Side-chain replacements in a minibinder against an Adlercreutzia mucosicola AMP-binding protein

A helix-borne phenylalanine, in contact with two binder helices at once, was the most distinctive residue of the site on the target, an AMP-binding protein from Adlercreutzia mucosicola. All structures and binding outcomes described here were predicted by computation, and none was measured.

Target sequence: MSVYNQVSFYGQGSDMTASRFLKEVSRECREHPDRVAYFTSRGGVSDFLTYGELDRWSDGLAAFLRREAPEGKPVVVYGHKSPLMLVSFFAAVKAGLPYAPIDIAYPADRVADILEQIGRPLVISLSDDPLVADAYLAERVLGKDEVHAACM

Starting minibinder, 81 residues: SKLKKLKKEAKKELKKKMKKKNGNQEDIDAIDEVFSDDDEDEDEDEFYKKIILFVLLLANPPQLPKYVSVKWHKDFLFGKN

A model of the two together, with the target as the first chain:
């Protein structure tokens, strides 16, 4: 039994509290859809996510994850401080799945160790550069275009 | 104010969850730091970021400090880079 399965079981013990907060956040997203939920800036280019986008895109991605993500292991989210990372975290939460963020600055051997420890997860890759680990270490790697399509 | 009540409940529940799992003291301290003066003159943007933080932390177990630590999520949501 993997560590992540045991961790997911403990999370179920608090799911009622998390469900209450998720419901209230979703209500806020619908009532104030144009409010900025997340903002980042890279090389002078600003990127932001509204509450409406967070709610809508994470609903779509959650449905995808419920269909496609391997059971019993976290979804890996590979990237650095981007709006789609927040969407991916919320999608995993909505799908009842744990997630494991990995920053693009991690060395390749450390990324490989994490993927081996999890056991061939689905990887959401939100980097402009390819994932720095061999493809066989992931069940599937979704790039930005595939993630965006799943959000729709 | 409904969200203010939920935020107070979430802080209590999150600390209980982390102590029960022998959570990292650094994470417990980060929770106290983020929410120590959250009831007064908190701007609206800060308040909602803290609510997002609570959703992410309550859904994820605190026993995975490298991937889901309080500090990591705090830097992700509130950090400047």
């Amino acid at each position: 039994m993997s560590v992540y399965n045991q961790v997911s079981f403990y999370g179920q013990g608090s799911d009622m509290t998390a469900s209450r907060f998720l419901k209230e956040v979703s209500r806020e997203c619908r009532e104030h859809p144009d409010r900025v939920a997340y903002f980042t800036s890279r090389g002078g280019v600003s990127d932001f996510l509204t509450y409406g986008e967070l709610d809508r895109w994470s609903d779509g991605l959650a449905a995808f994850l419920r269909r496609e993500a391997p059971e019993g292991k976290p979804v890996v989210v590979y990237g650095h401080k981007s709006p789609l990372m927040l969407v991916s975290f919320f999608a995993a939460v909505k799908a009842g799945l744990p997630y494991a963020p990995i920053d693009i600055a991690y060395p390749a051997d450390r990324v490989a160790d994490i993927l081996e420890q999890i056991g061939r997860p689905l990887v959401i890759s939100l980097s402009d550069d390819p994932l720095v680990a061999d493809a066989y270490l992931a069940e599937r790697v979704l790039g930005k275009d595939e993630v965006h399509a799943a959000c729709m | 104010s409904k969200l203010k009540k939920l935020k107070k409940e979430a802080k209590k529940e999150l600390k209980k969850k982390m102590k029960k799992k022998n959570g990292n003291q650094e994470d417990i301290d980060a929770i106290d730091e983020v929410f120590s003066d959250d009831d007064e003159d908190e701007d609206e943007d800060e308040f909602y970021k803290k609510i997002i933080l609570f959703v992410l932390l309550l859904a994820n177990p605190p026993q995975l400090p490298k991937y889901v630590s309080v500090k990591w999520h705090k830097d992700f949501l509130f950090g400047k880079n």

That phenylalanine, target Phe89, lay against Leu56 in the binder's third helix and Trp72 and Phe76 in its fourth. A loop joined these helices, and the binder's first helix rested on target Phe21. Each mutant carried replacements in the current lead, meaning the best binder design up to that point.

Mutant 1. Against the current lead, Leu56Arg/Leu58Lys was predicted to give a far poorer binder. In the third helix, Leu56 had contacted target Phe89 and Phe90, and Leu58 target Thr17, Ala18 and Phe21. The mutant could not be placed reliably on the target. Burying charges against these largely nonpolar surfaces was probably costly, although the two effects could not be separated.

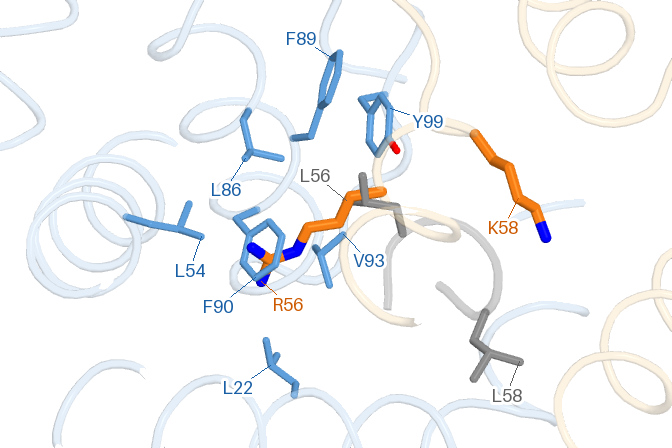
Leu56Arg/Leu58Lys laid onto the earlier design's pose near target Phe89, Phe90 and Val93, with old side chains in gray, new ones in orange and target residues in blue. Only one of the repeated predictions is pictured each time, with dashes for its possible hydrogen bonds; only those that persist from model to model count as bonds in the text.

Mutant 2. Leu56Trp/Phe76Val was classed as affinity-reducing in the prediction. Binder Trp56 kept target Phe90 but exchanged Phe89 for Leu22 and Val93. In the fourth helix, Phe76 had lain against target Tyr38, Lys81, Met85, Leu86 and Phe89. Val76 lost target Tyr38 and Leu86 and moved toward Pro101, Ile102 and Asp103 as the binder shifted. Added bulk at one position, a missing ring at the other, or both may have spoiled the fit.

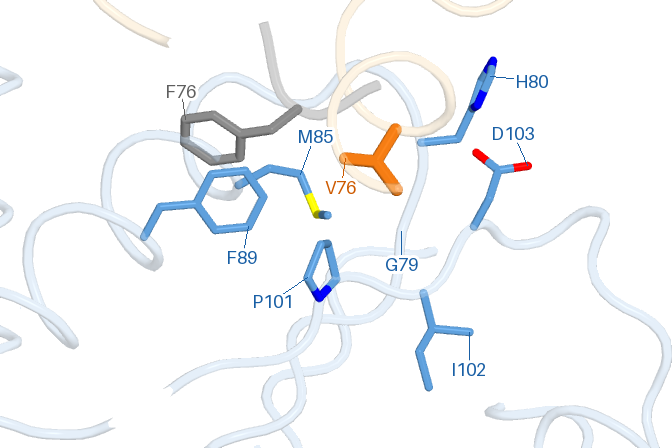
Phe76Val near target Met85, Phe89 and Pro101, with the old binder laid onto the new pose.

Mutant 3. The binder carrying Glu44Asp/Phe76Tyr roughly matched the current lead in modelled binding. Asp44, in the third helix, preserved the salt bridge to target Arg35. Binder Tyr76 retained the packing of the phenylalanine and added hydrogen bonds to the backbone of target Ser82 and Leu86. These may only have repaid the cost of taking a hydroxyl out of water.

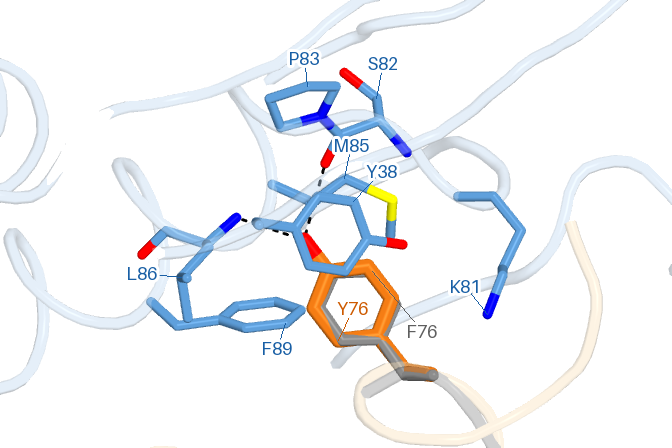
Phe76Tyr among target Tyr38, Ser82, Leu86 and Phe89.

Mutant 4. With Lys2Arg/Tyr67Ile, the predicted binding was comparable to that of the current lead. Lys2, in the first helix, had made no lasting contact, whereas Arg2 paired with target Glu24 but also approached target Arg27, so attraction and repulsion may have cancelled. In the binder's loop, Ile67 touched target Ile114 as the tyrosine had, suggesting that this contact needed no ring.

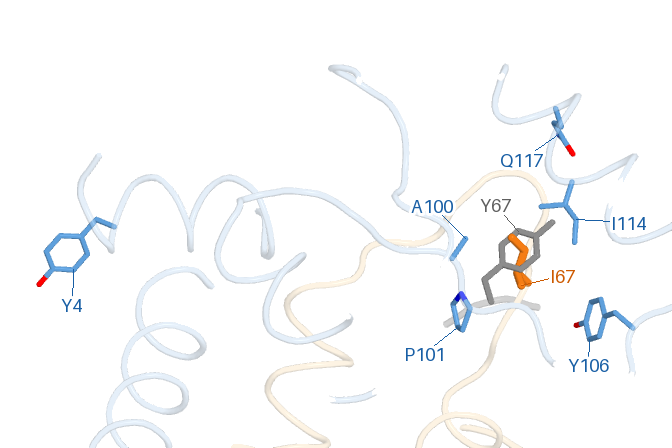
Tyr67Ile with target Pro101, Tyr106 and Ile114.

Mutant 5. Predicted affinity for Glu44Gln/Phe76Pro fell sharply, and no dependable bound arrangement emerged. Glutamine removed the charge that had paired with target Arg35. Proline removed both the aromatic ring and the amide hydrogen of a residue whose backbone had bonded to target Tyr38. Damage to the binder's fourth helix was a plausible cause, but the lost salt bridge could have contributed.

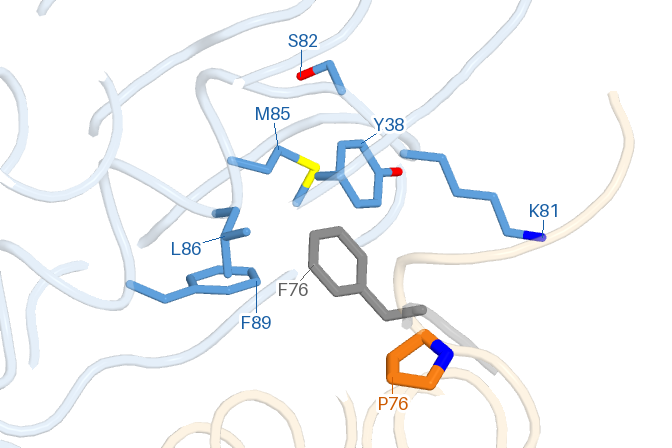
Phe76Pro beside target Tyr38, Lys81, Met85 and Phe89.

Mutant 6. Modelled with the target, Phe76Tyr/Leu77Pro appeared to be a much weaker binder. Leu77 had rested on target Tyr38, and the mutant's position was too uncertain to assign new contacts. Because Tyr76 had been tolerated in mutant 3, Pro77 was the likelier cause, perhaps through distortion of the fourth helix and loss of the leucine's packing.

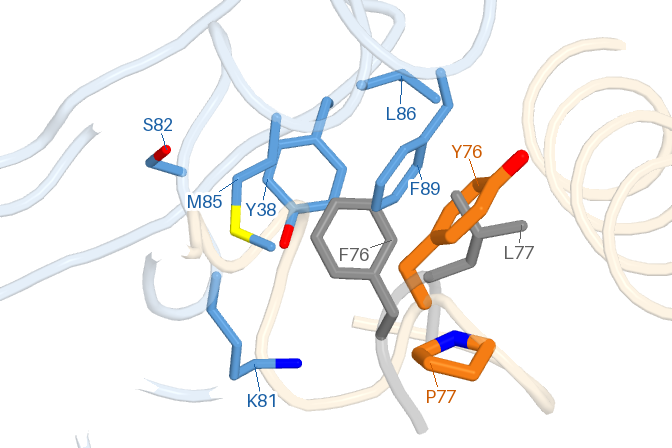
Phe76Tyr/Leu77Pro laid onto the earlier design's pose, near target Tyr38, Leu86 and Phe89.

Mutant 7. Relative to the current lead, Glu13His/Tyr67Val was predicted to leave binding essentially unchanged. His13, in the first helix, lay against target Thr17 as the glutamate had. Binder Val67 gave up the contact with target Ile114 and found no stable substitute. That contact seemed to be worth little, although a new salt bridge between binder Asp45 and target Arg35 may have masked a loss.

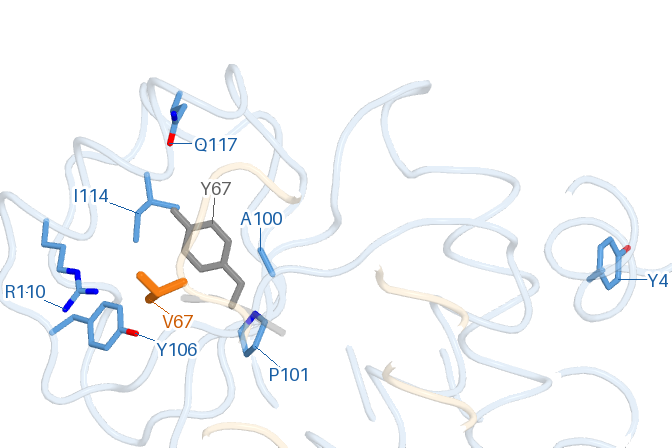
Tyr67Val with target Pro101, Tyr106 and Ile114.

Mutant 8. Ala59Met/Phe76Leu was computed to be affinity-reducing. At the end of the third helix, Met59 kept the alanine's contact with target Val93 and extended to Ala18. Binder Leu76 held on to target Tyr38, Lys81 and Phe89 but no longer reached Met85 or Leu86. Leucine probably filled this pocket less well than a ring, though a penalty from methionine could not be excluded.

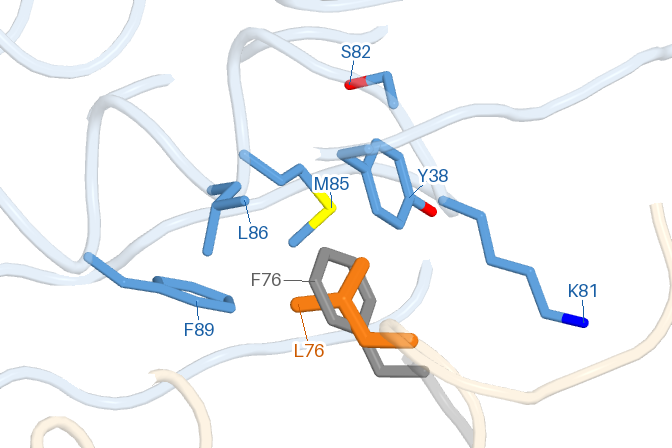
Phe76Leu among target Tyr38, Met85, Leu86 and Phe89.

Mutant 9. The design bearing Lys2Met/Tyr48Phe performed about as well as the current lead in predicted binding. Binder Met2 gained a contact with target Glu24. In the third helix, Phe48 lost the tyrosine's hydrogen bond to target Glu28, but still lay against Glu28 and Tyr51 and also reached Val25. The hydroxyl therefore seemed dispensable in this setting.

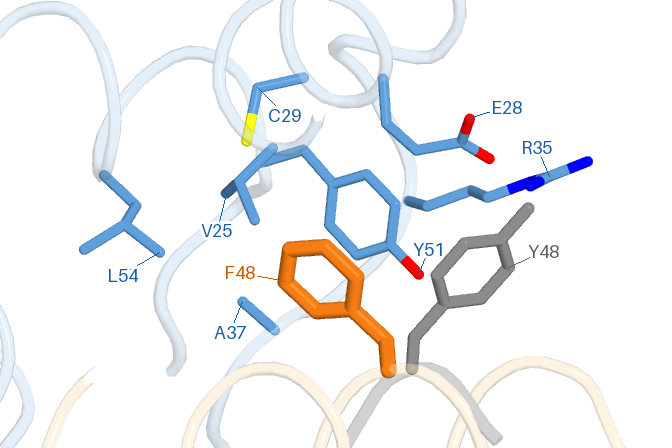
Tyr48Phe beside target Val25, Glu28 and Tyr51.

Mutant 10. With Glu9Asn/Leu64Phe, the binder was expected to be on a par with the current lead. Asn9, in the first helix, lost the salt bridge to target Arg20. In the loop, Leu64 had only grazed target Val3, whereas Phe64 settled against target Pro74 and Ile118. The added packing may have offset the lost charge pair, or neither may have mattered much.

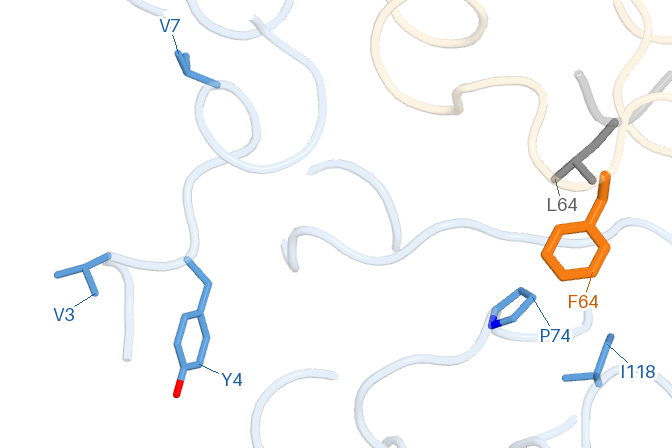
Leu64Phe with target Val3, Pro74 and Ile118.

Mutant 11. Computed affinity for Ala59Met/Phe76Val went down. The binder shifted, and its Met59 left target Val93 for glancing contacts with Phe9, Tyr10 and Ala18. Binder Val76 again moved away from target Tyr38 and Leu86 toward Pro101. The resemblance to mutant 2 suggested that position 76 favored an aromatic ring, although valine was never tested alone.

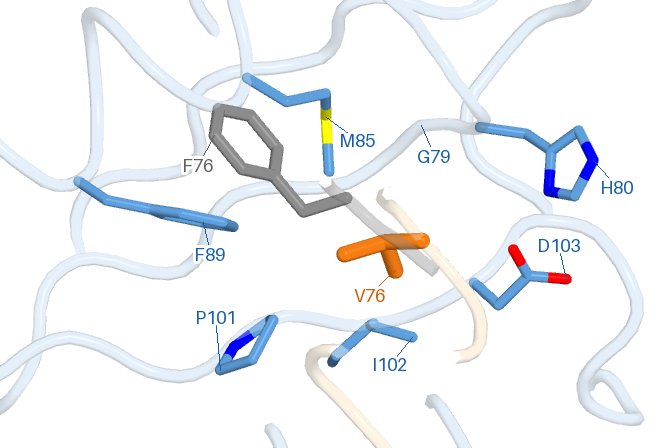
Phe76Val near target Phe89, Pro101 and Asp103, with the old binder laid onto the new pose.

Mutant 12. In the modelled complex, Tyr67His/His73Phe appeared to bind more strongly, and it replaced the starting design as the current lead. Binder His67 left target Ile114, hydrogen-bonded to the backbone of Pro101 and lay against Tyr106. In the fourth helix, Phe73 packed against target Tyr99, to which the histidine had hydrogen-bonded, and Tyr99 now bonded to the backbone of binder Leu56. A compact polar ring may have suited the target backbone, and a nonpolar ring the tyrosine, but neither replacement could be credited alone.

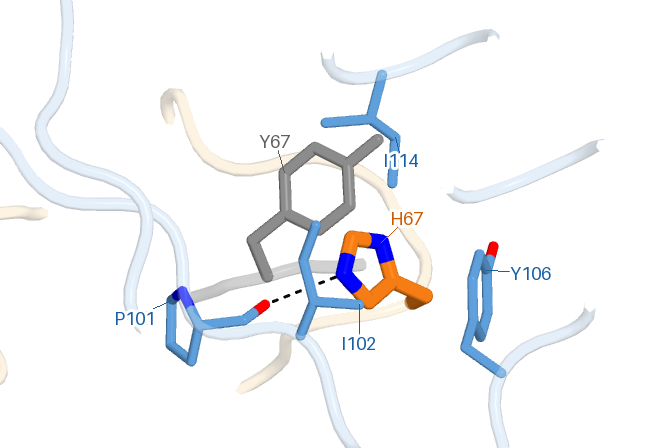
Tyr67His near target Pro101, Tyr106 and Ile114, with the old binder laid onto the new pose.

Mutant 13. Against the current lead, Leu6Ile/Leu56Pro was predicted to give a better binder, and both replacements were carried forward. In the first helix, Ile6 only brushed target Phe21 and Glu24, where leucine had packed. Binder Pro56 kept target Phe89, Phe90 and the backbone hydrogen bond to Tyr99, while trading contact with Leu86 for packing against Tyr99. The binder shifted, and its Asp45 and Tyr48 formed hydrogen bonds to target Tyr51 and Glu24, respectively. Proline often disrupts helices, but near the end of this one it may have allowed a better seating while keeping the position nonpolar.

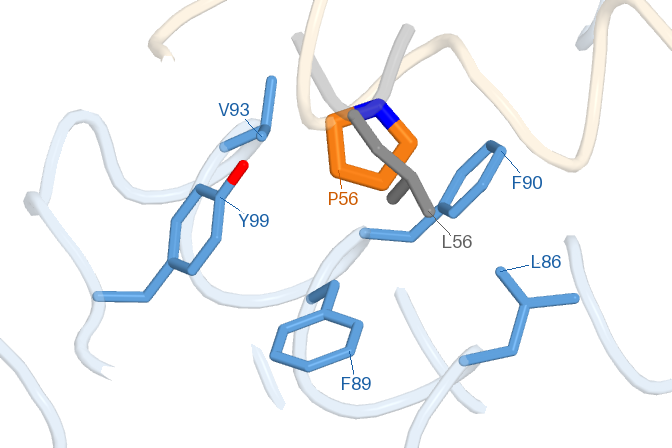
Leu56Pro among target Leu86, Phe89, Phe90 and Tyr99.

Mutant 14. Tyr48Phe/Pro62Lys was classed as strongly affinity-reducing in the prediction. Binder Phe48 lost the hydrogen bond to target Glu24 and, in a shifted complex, contacted Val25, Glu28, Cys29 and Tyr51. The loop residue Pro62 had rested on target Tyr99 and Pro101, whereas Lys62 merely skimmed target Tyr4 and Tyr10. Since Phe48 had been tolerated in mutant 9, loss of the proline's packing and rigidity was the likelier cause, although the lead had changed in between.

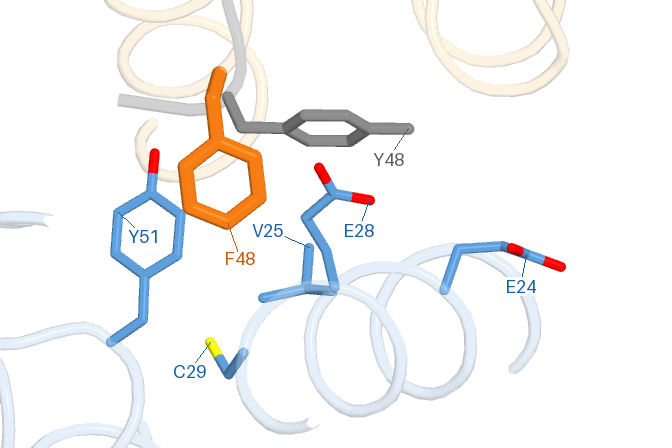
Tyr48Phe beside target Glu24, Val25, Glu28 and Tyr51.

Mutant 15. The binder carrying Tyr48Lys/Val68Met underperformed the current lead in modelled binding. Its Lys48 formed a salt bridge with target Glu28, but lost the tyrosine's contacts with Glu24 and came near the like-charged Arg35. In the loop, Met68 made firmer contact with target Pro101 than valine had. The binder shifted and its Ile52 lost target Phe90, suggesting that a charge pair did not make up for the ring's role in seating the third helix.

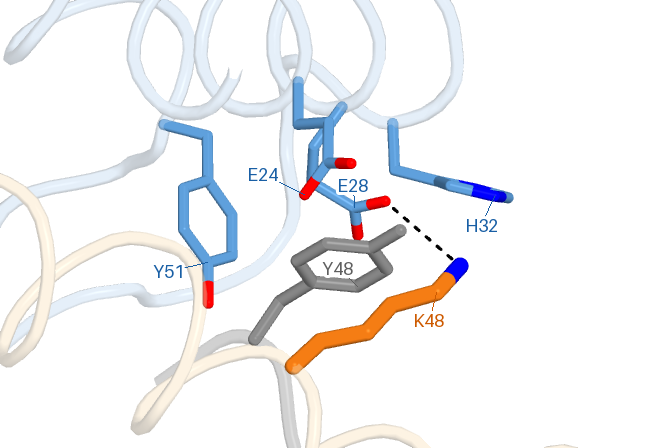
Tyr48Lys with target Glu24, Glu28, His32 and Tyr51.

Mutant 16. With Tyr48His/Ala59Leu, predicted binding was weaker than that of the current lead. Binder His48 moved from target Glu24 and Glu28 to His32, Arg35 and Tyr51, hydrogen-bonding to Arg35. Binder Leu59 left target Val93 for Ala18 and Phe21, and binder Ile52 again lost target Phe90. Either the more polar ring or the added bulk at position 59 could have displaced the helix.

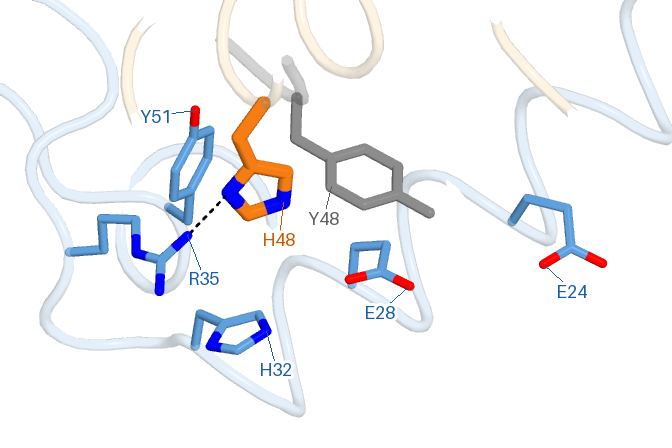
Tyr48His with target Glu28, His32, Arg35 and Tyr51.

Mutant 17. Predicted affinity for Ile6Leu/Leu77Phe rose greatly, and the mutant became the current lead. The restored Leu6 regained its packing against target Phe21. Binder Phe77 kept the backbone hydrogen bond to target Tyr38 and the contacts with Tyr38 and Phe89, and reached Leu86 instead of Met85. Binder Leu53 also gained target Tyr38 and Leu86, while binder Phe76 relinquished target Phe89. The larger ring probably filled this hydrophobic patch better, but its effect was not separated from that of Leu6.

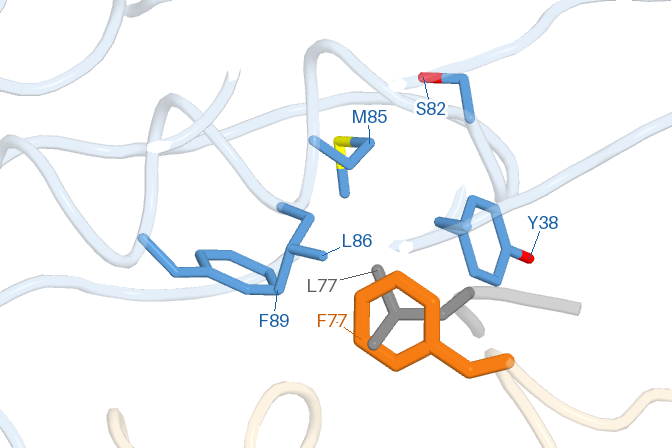
Leu77Phe among target Tyr38, Met85, Leu86 and Phe89.

Mutant 17 was the best design overall, with a confidently modelled interface and predicted binding far better than at the start. It differed from the starting design by Leu56Pro/Tyr67His/His73Phe/Leu77Phe.

Final sequence: SKLKKLKKEAKKELKKKMKKKNGNQEDIDAIDEVFSDDDEDEDEDEFYKKIILFVPLLANPPQLPKHVSVKWFKDFFFGKN

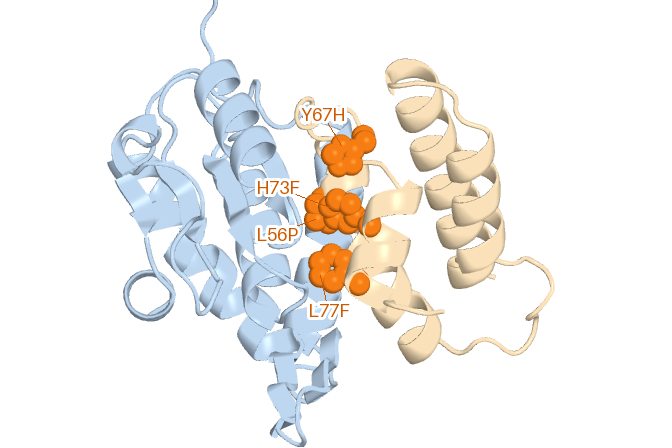
The whole final complex, with the target in pale blue, the binder in pale orange and side chains that differ from the start as orange spheres.

Taken together, the predictions favored nonpolar coverage of target Tyr38, Leu86, Phe89 and Phe90. The binder's fourth helix did best with aromatic rings at positions 73, 76 and 77. Its third helix supplied aliphatic side chains at 52, 53, 55 and 58, a compact nonpolar proline at 56 and a small alanine at 59 against target Val93, with tyrosine, or possibly phenylalanine, at 48 over target Val25 and Glu28. Binder Leu6 helped to cover target Phe21. In the loop, the favored residues were Pro62 against target Tyr99 and Pro101, and His67, which in the final model hydrogen-bonded to target Tyr106.

Because replacements came in pairs, preferences at single positions remained inferences. The predictions disfavored designs with positive charges at binder positions 48, 56, 58 or 62, tryptophan at 56, larger side chains at 59, smaller aliphatic ones at 76, or proline at 76 or 77. Replacements at binder positions 2, 9, 13 and 64 made little predicted difference, and an added salt bridge or hydrogen bond was not in itself a sign of better predicted binding.